# Fitting a helical minibinder to an ester cyclase

Our site had a landmark: a phenylalanine on a loop, beside a stretch of β-strands. It belonged to the target, an ester cyclase from Acidimicrobiales, and facing it was a 66-residue helical minibinder. Every structure and effect described here came from computation, not from experiment.

Target sequence: MSSNDSDKIRLVEEHYQSFWHGNLDDFDQQLSPDFVDESAPPGARQGPLGVKEWAAVARSVFSPMAVTIDDAMVADNVVVVHARWRGRQVVEFMGRQPADGDITFGGIVVWQFGDDGRIARRTAFFDPQTAMKVVPA

Starting binder: QRLSARDAFFQILKRYFKRQPGHSEESKEFYLQFLLDFLESDRKQYGDDDLVEEFLNDFKDFLKEA

Modelled complex:
Amino acid sequence: MSSNDSDKIRLVEEHYQSFWHGNLDDFDQQLSPDFVDESAPPGARQGPLGVKEWAAVARSVFSPMAVTIDDAMVADNVVVVHARWRGRQVVEFMGRQPADGDITFGGIVVWQFGDDGRIARRTAFFDPQTAMKVVPA
Amino acid sequence: QRLSARDAFFQILKRYFKRQPGHSEESKEFYLQFLLDFLESDRKQYGDDDLVEEFLNDFKDFLKEA
Repeated sequence: MSSNDSDKIRLVEEHYQSFWHGNLDDFDQQLSPDFVDESAPPGARQGPLGVKEWAAVARSVFSPMAVTIDDAMVADNVVVVHARWRGRQVVEFMGRQPADGDITFGGIVVWQFGDDGRIARRTAFFDPQTAMKVVPA
Repeated sequence: QRLSARDAFFQILKRYFKRQPGHSEESKEFYLQFLLDFLESDRKQYGDDDLVEEFLNDFKDFLKEA
């Protein structure tokens, strides 16, 4: 794995940290102006502004939330990661009630980088078998 | 680009499968669906191609060996 490949993985990690710590202004340096989230909810605004709007909502529903990258592979301008989320749902969201305990979920996320070295596209594939499991205390 | 990303997704998915505890035939169907969701996303972004069936068959063979 080249140092350029490690830089791409590092940027993805930094984006997750900025997202869940609420450092939303970081997105302007991390995401391309033409950023597309293929997995965004219907009606969501695209681009960095849309991600900032979603992050604000997500952080109000899930507080705290931590993301761990368990595996990553770089192929040219694409990074594929296996990631896990663990946190706490604190308000009702999309028909789901808060659980008594932490929740976890995981999936594989494809991140595509643009020519400007910033993230240009995200597509997420969540594992339905691990979706929103409650972790015993 | 497309083939490289597809190979990377395939390898990550195989590693993900091997990390999970226990595999029933029902569980294997969920992993197959995982790949199908990716291939549909890939088709929407880049159009049809003749390599999709090969990736699918290779993954099905991988699942039989587990």

That landmark was the target's Phe125. Each mutant was made from the best binder so far, the current lead, and compared with it.

## 1. R19H + F30Q

With R19H + F30Q, predicted binding was weaker. The binder's Arg19, on helix 1, had formed a salt bridge with target Asp71 and a hydrogen bond to His82, while Phe30, on helix 2, had rested against target Gln129. Neither replacement kept a stable contact, so either could have been responsible.

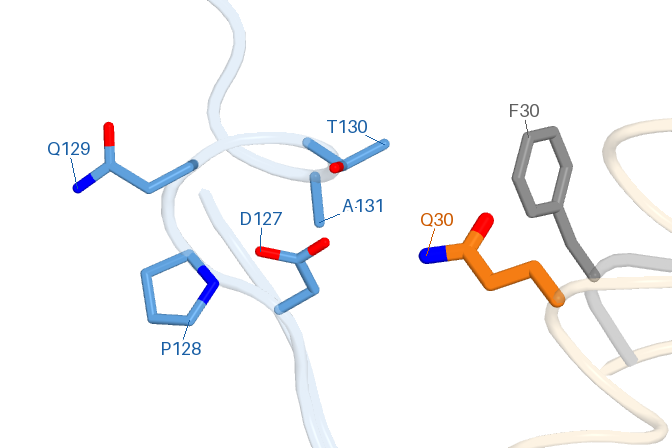
F30Q beside target residues Asp127 to Ala131, with the old side chain in gray, the new one in orange and the target in blue. These views use one predicted model apiece and draw its polar contacts as dashes; only those that persist from model to model count as bonds in the text.

## 2. F9R

F9R was predicted to be very harmful. Phe9, on helix 1, had nestled against the target's Ile108, Val110 and Phe125. With arginine there, no reliable bound arrangement emerged, probably because that greasy patch offered nothing to compensate a buried charge.

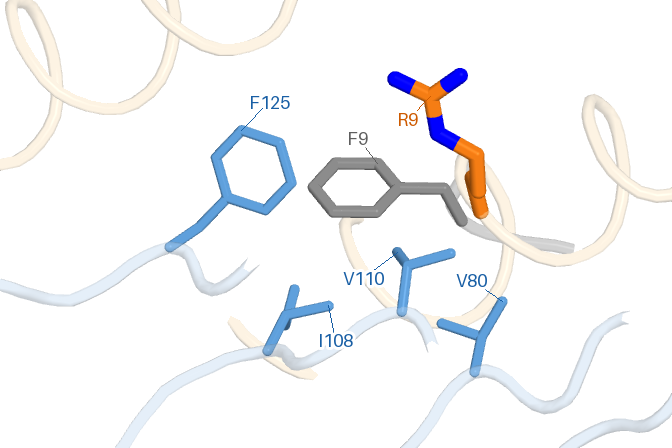
F9R with target Val80, Ile108, Val110 and Phe125.

## 3. F34M

F34M was predicted to strengthen binding. On helix 2, Phe34 had lain along target Phe125, Phe126 and Asp127. Methionine kept Phe125 and reached the strand residues Gly107 and Ile108, suggesting that a flexible chain settled where the ring could not. Nearby, binder Phe30 picked up target Phe126 and Ala131, and Tyr31 replaced Arg19 in hydrogen bonding to target His82. This mutant became the current lead.

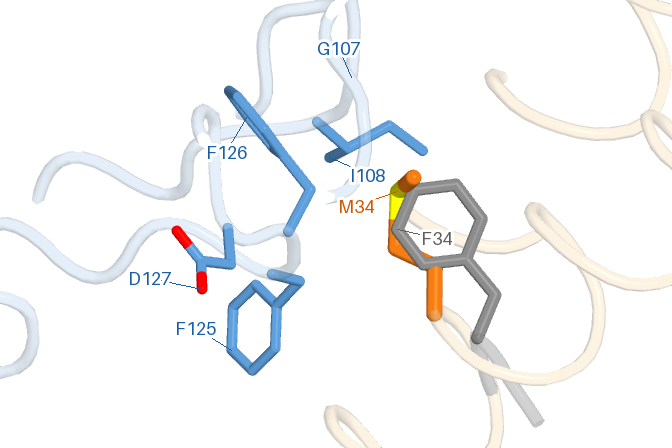
F34M with target Gly107, Ile108 and Phe125 to Asp127.

## 4. F30E

F30E was predicted to destabilize the complex substantially. The ring's packing against target Phe126 and Ala131 gave way to a glutamate touching Pro128. Binder Tyr31 also let go of target His82, and Met34 of Gly107. In this lead, the ring apparently helped seat helix 2.

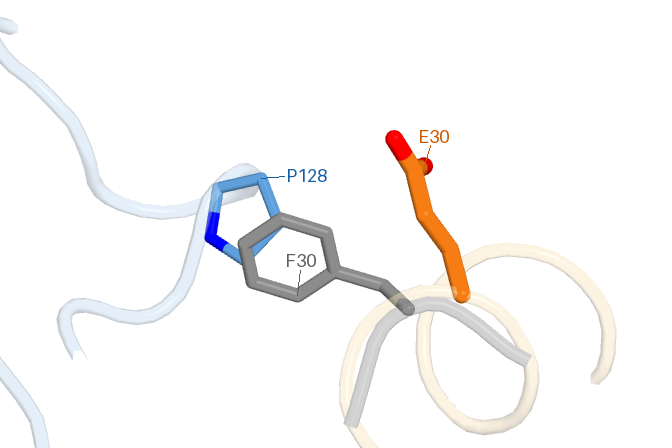
F30E near target Pro128, with the earlier binder superimposed on the mutant's pose.

## 5. A8G + I12L

For A8G + I12L, predicted binding was greatly reduced. Binder Ala8 had fitted against target Met73 and Val80, whereas glycine only grazed Met73. Leu12 kept Ile12's partners, target Asp71, Ala72, Met73, Val80 and Ile108, and added Val81 and His82, so touching more was no guarantee. Glycine may have loosened helix 1, or leucine fitted less well; the pair could not be separated.

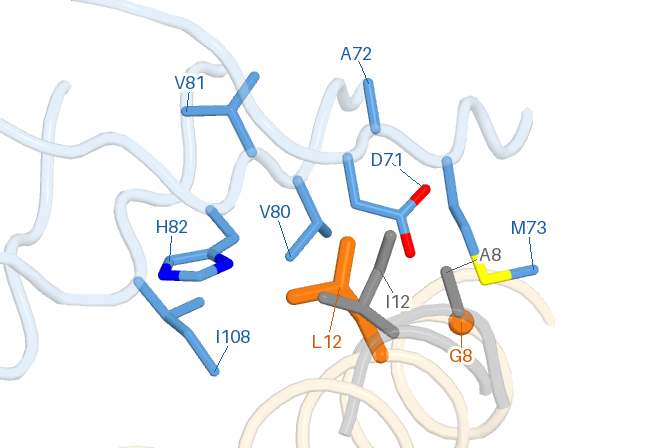
A8G + I12L with target Asp71 to Met73, Val80 to His82, and Ile108.

## 6. Y16M + Q45R

Y16M + Q45R was predicted to stabilize the complex. On helix 1, Tyr16 had leaned on target His82, and methionine extended that packing to Ile108. On helix 2, the previously idle position 45 gained a salt bridge with target Glu38, despite the like charge of target Arg121 nearby. Either gain might have offset the loss of binder Arg19's bridge to Asp71. Phe30 also left target Phe126. Both substitutions were carried forward.

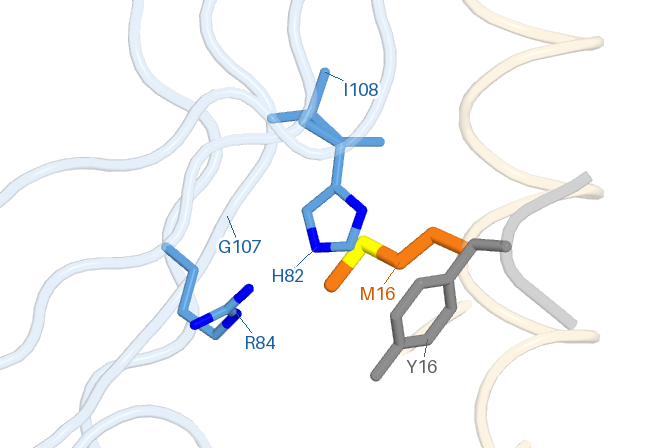
Y16M with target His82, Arg84, Gly107 and Ile108.

## 7. F9I

After F9I, predicted binding was much weaker. Isoleucine touched target Val80 and Val110 but missed Ile108 and Phe125. Binder Ile12 and Met16 also lost Ile108, and new polar contacts did not compensate. Being hydrophobic was evidently not enough; the ring's size and shape seemed to matter.

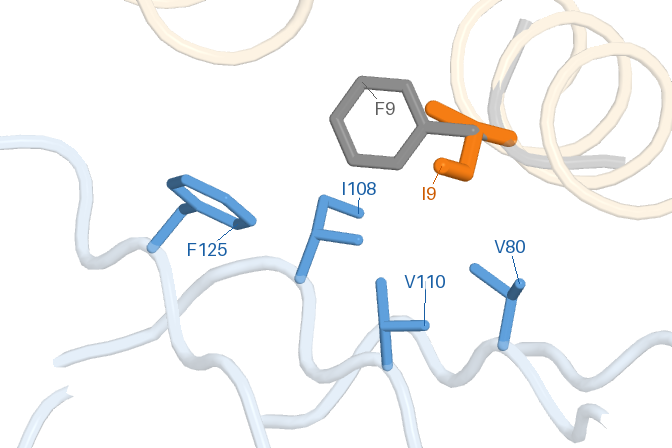
F9I with target Val80, Ile108, Val110 and Phe125.

## 8. Q11M + F38S + S41M

Q11M + F38S + S41M was predicted to weaken binding sharply. Met11 lay against target Met73 as glutamine had, but binder positions 38 and 41, on helix 2, both lost target Phe125. Uncovering that ring was a plausible cause, though no substitution was tested alone.

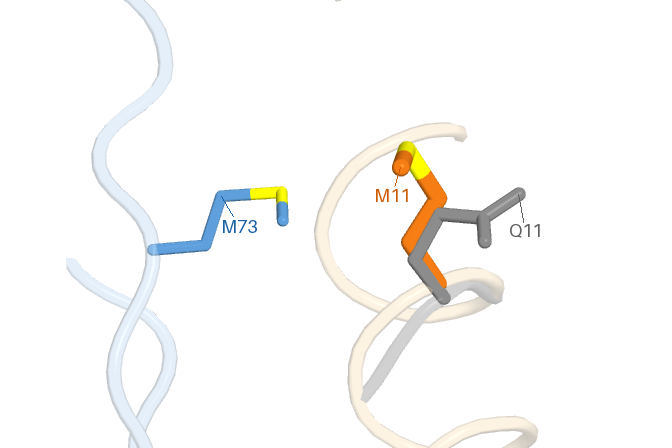
Q11M with target Met73.

## 9. Q1K + M16N

With Q1K + M16N, predicted binding was reduced. The binder's terminal Gln1 had only brushed target Asp76 and Asn77, and lysine held nothing. Asn16 hydrogen bonded to target His82 and Asp127 but gave up Ile108. Those bonds, which compete with water, may have been worth less than methionine's nonpolar packing.

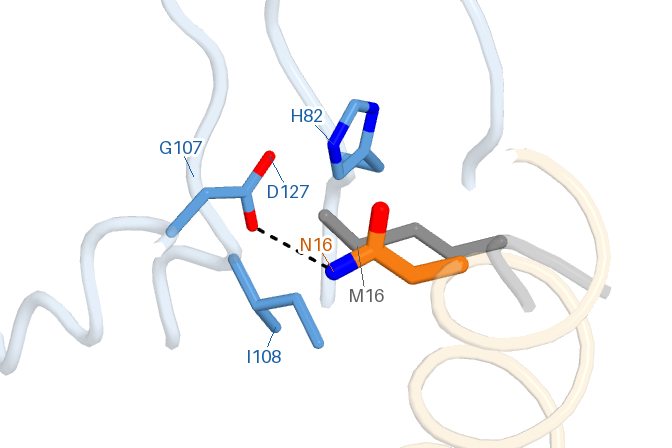
M16N with target His82, Gly107, Ile108 and Asp127.

## 10. M34I

M34I left predicted binding essentially unchanged. By now, binder Met34 only skimmed target Ile108 and Phe125, and isoleucine skimmed Phe125. So light a contact apparently suited either aliphatic chain. The current lead kept methionine.

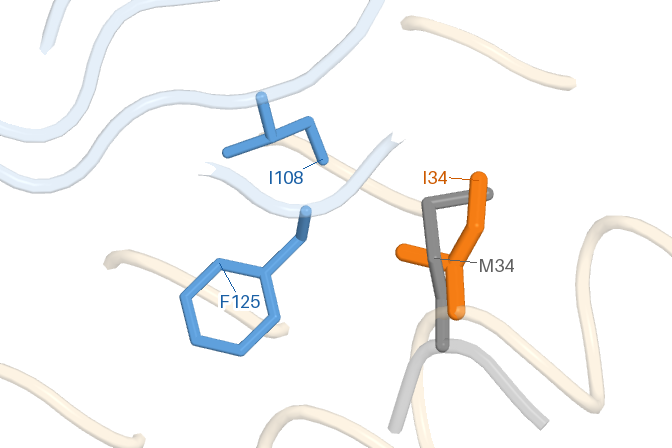
M34I with target Ile108 and Phe125.

## 11. A5M + I12Y + D37V

A5M + I12Y + D37V was predicted to be severely harmful. Binder Ala5 had touched target Val78, Asp37 had touched Phe125, and Ile12 had sat amid Met73, Val80 and Ile108. The mutant had no dependable placement to inspect. Crowding by tyrosine was a reasonable but untested guess.

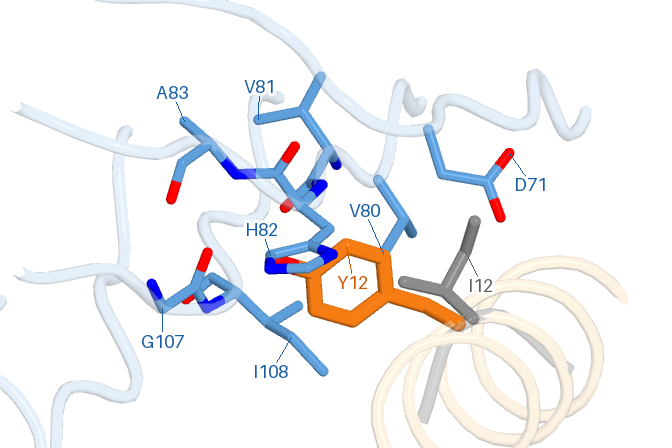
I12Y superimposed on the earlier design's pose, with target Asp71, Val80 to Ala83, Gly107 and Ile108.

## 12. F9Y + R15H + R19Y

For F9Y + R15H + R19Y, predicted binding was far weaker. No convincing complex was modelled. The substitutions added a hydroxyl to the binder's ring at the hydrophobic patch and removed the arginines that had bridged to target Asp71 and hydrogen bonded to the Asp70 backbone. Any of these could have mattered.

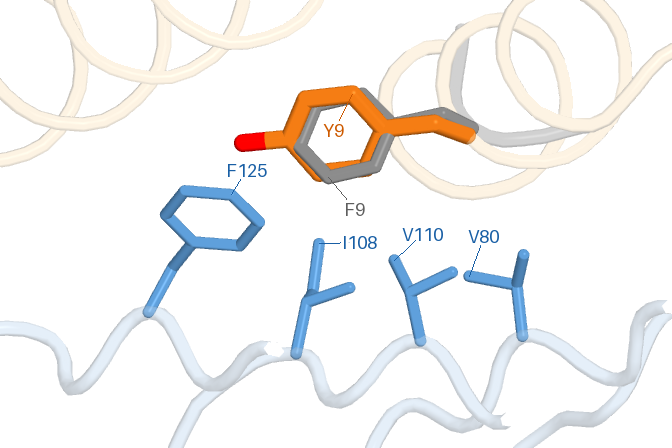
F9Y with target Val80, Ile108, Val110 and Phe125.

## 13. Q1S + A5V + F30E

With Q1S + A5V + F30E, predicted binding was improved. Binder Ser1 made a backbone hydrogen bond to target Asp76, and Val5 offered target Val78 more nonpolar surface than alanine had. Glu30 made no lasting contact.

F30E had been costly on its own, but Phe30 had since lost its packing and now only grazed target Asp127 and Gln129, so there was probably less to lose. All three substitutions entered the current lead, with the credit unresolved.

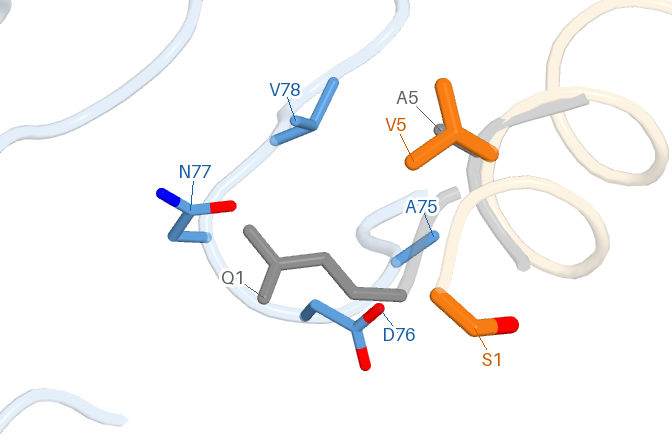
Q1S + A5V with target Ala75, Asp76, Asn77 and Val78.

## 14. Q11R

Q11R was predicted to be harmless, but brought no gain. Binder position 11 met target Met73 as before, as it also had with methionine, suggesting that various long side chains could serve. Glutamine stayed.

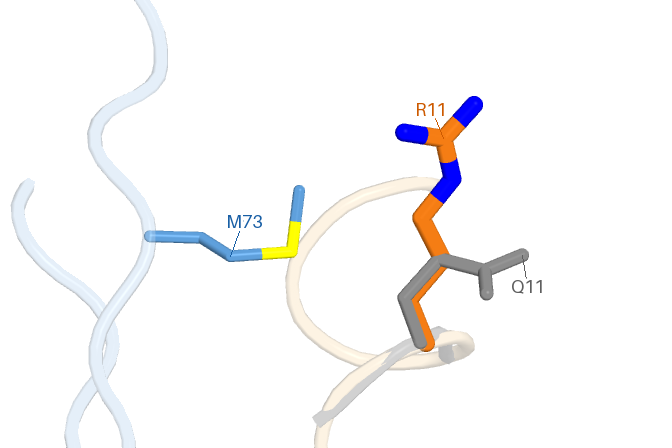
Q11R with target Met73.

## 15. S4K + L13W + M16Y

S4K + L13W + M16Y was predicted to weaken binding. Binder Lys4 turned a hydrogen bond with target Asp76 into a salt bridge, and Trp13 kept leucine's contact with Ile108. Tyr16 hydrogen bonded to target Asp127 but surrendered Gly107 and Ile108. That echoed the trade made by asparagine, although tryptophan's bulk or the lysine might also have contributed.

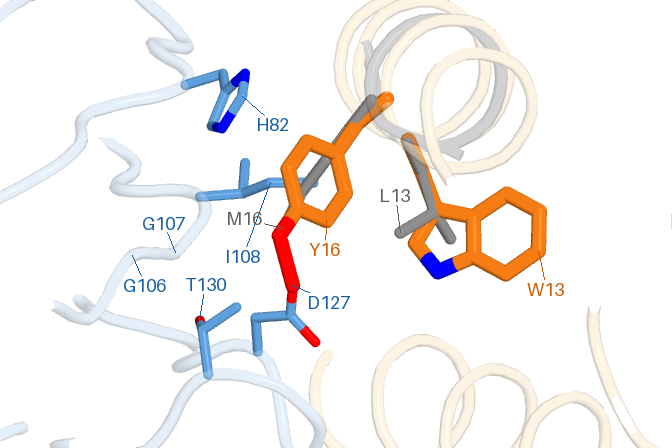
L13W + M16Y with target His82, Gly106 to Ile108, Asp127 and Thr130.

## 16. L13D + M16D

L13D + M16D was predicted to destabilize the complex drastically. Both binder residues had covered target Ile108, and the mutant found no trustworthy binding mode. Carboxylates were presumably costly to strip of water against that nonpolar surface.

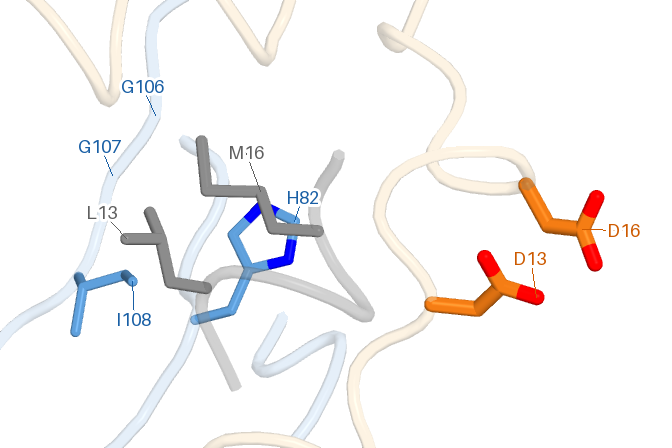
L13D + M16D superimposed on the earlier design's pose, with target His82 and Gly106 to Ile108.

## 17. L3Y + D58E

With L3Y + D58E, predicted binding was about the same. Neither binder position, on helices 1 and 3 respectively, engaged the target before or after. New contacts elsewhere, along the target's Asp127 to Gln129, made no evident difference, and the current lead stood.

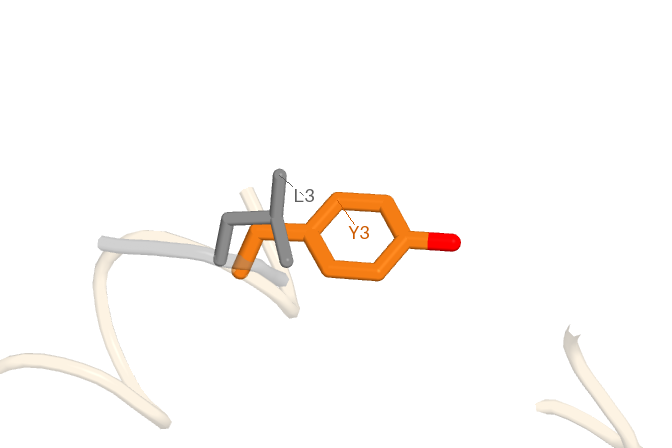
L3Y, with no target residue near enough to be drawn.

## What this target wanted

The best design came from mutant 13 and carried Q1S + A5V + Y16M + F30E + F34M + Q45R. Its predicted binding was far stronger than the starting binder's, and its interface was modelled with confidence.

Final binder: SRLSVRDAFFQILKRMFKRQPGHSEESKEEYLQMLLDFLESDRKRYGDDDLVEEFLNDFKDFLKEA

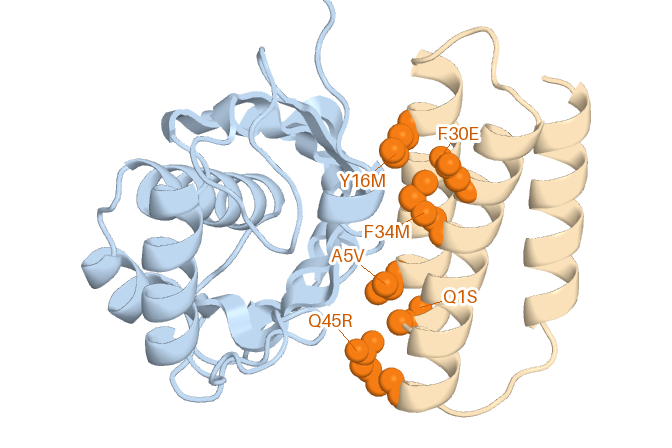
The final complex, with the target in pale blue, the binder in pale orange and side chains that differ from the start as orange spheres.

The predictions favored a nonpolar face on helix 1. The clearest requirement was binder Phe9, spanning target Ile108, Val110 and Phe125. On evidence from combined substitutions, they also favored Ala8 and Ile12 by target Met73, Leu13 and Met16 over Ile108, and Val5 against Val78. On helix 2, methionine or isoleucine suited position 34, with Phe38 and Ser41 also covering target Phe125.

Around that core, the favored design paired binder Arg15 and Arg19 with target Asp71, Arg45 with Glu38, and Ser1 and Ser4 with Asp76. Binder positions 3, 11 and 58 looked tolerant, while position 30 depended on its surroundings.

The predictions argued against placing charge on the hydrophobic patch, replacing Phe9, uncovering target Phe125, or trading packing on target Ile108 for extra hydrogen bonds.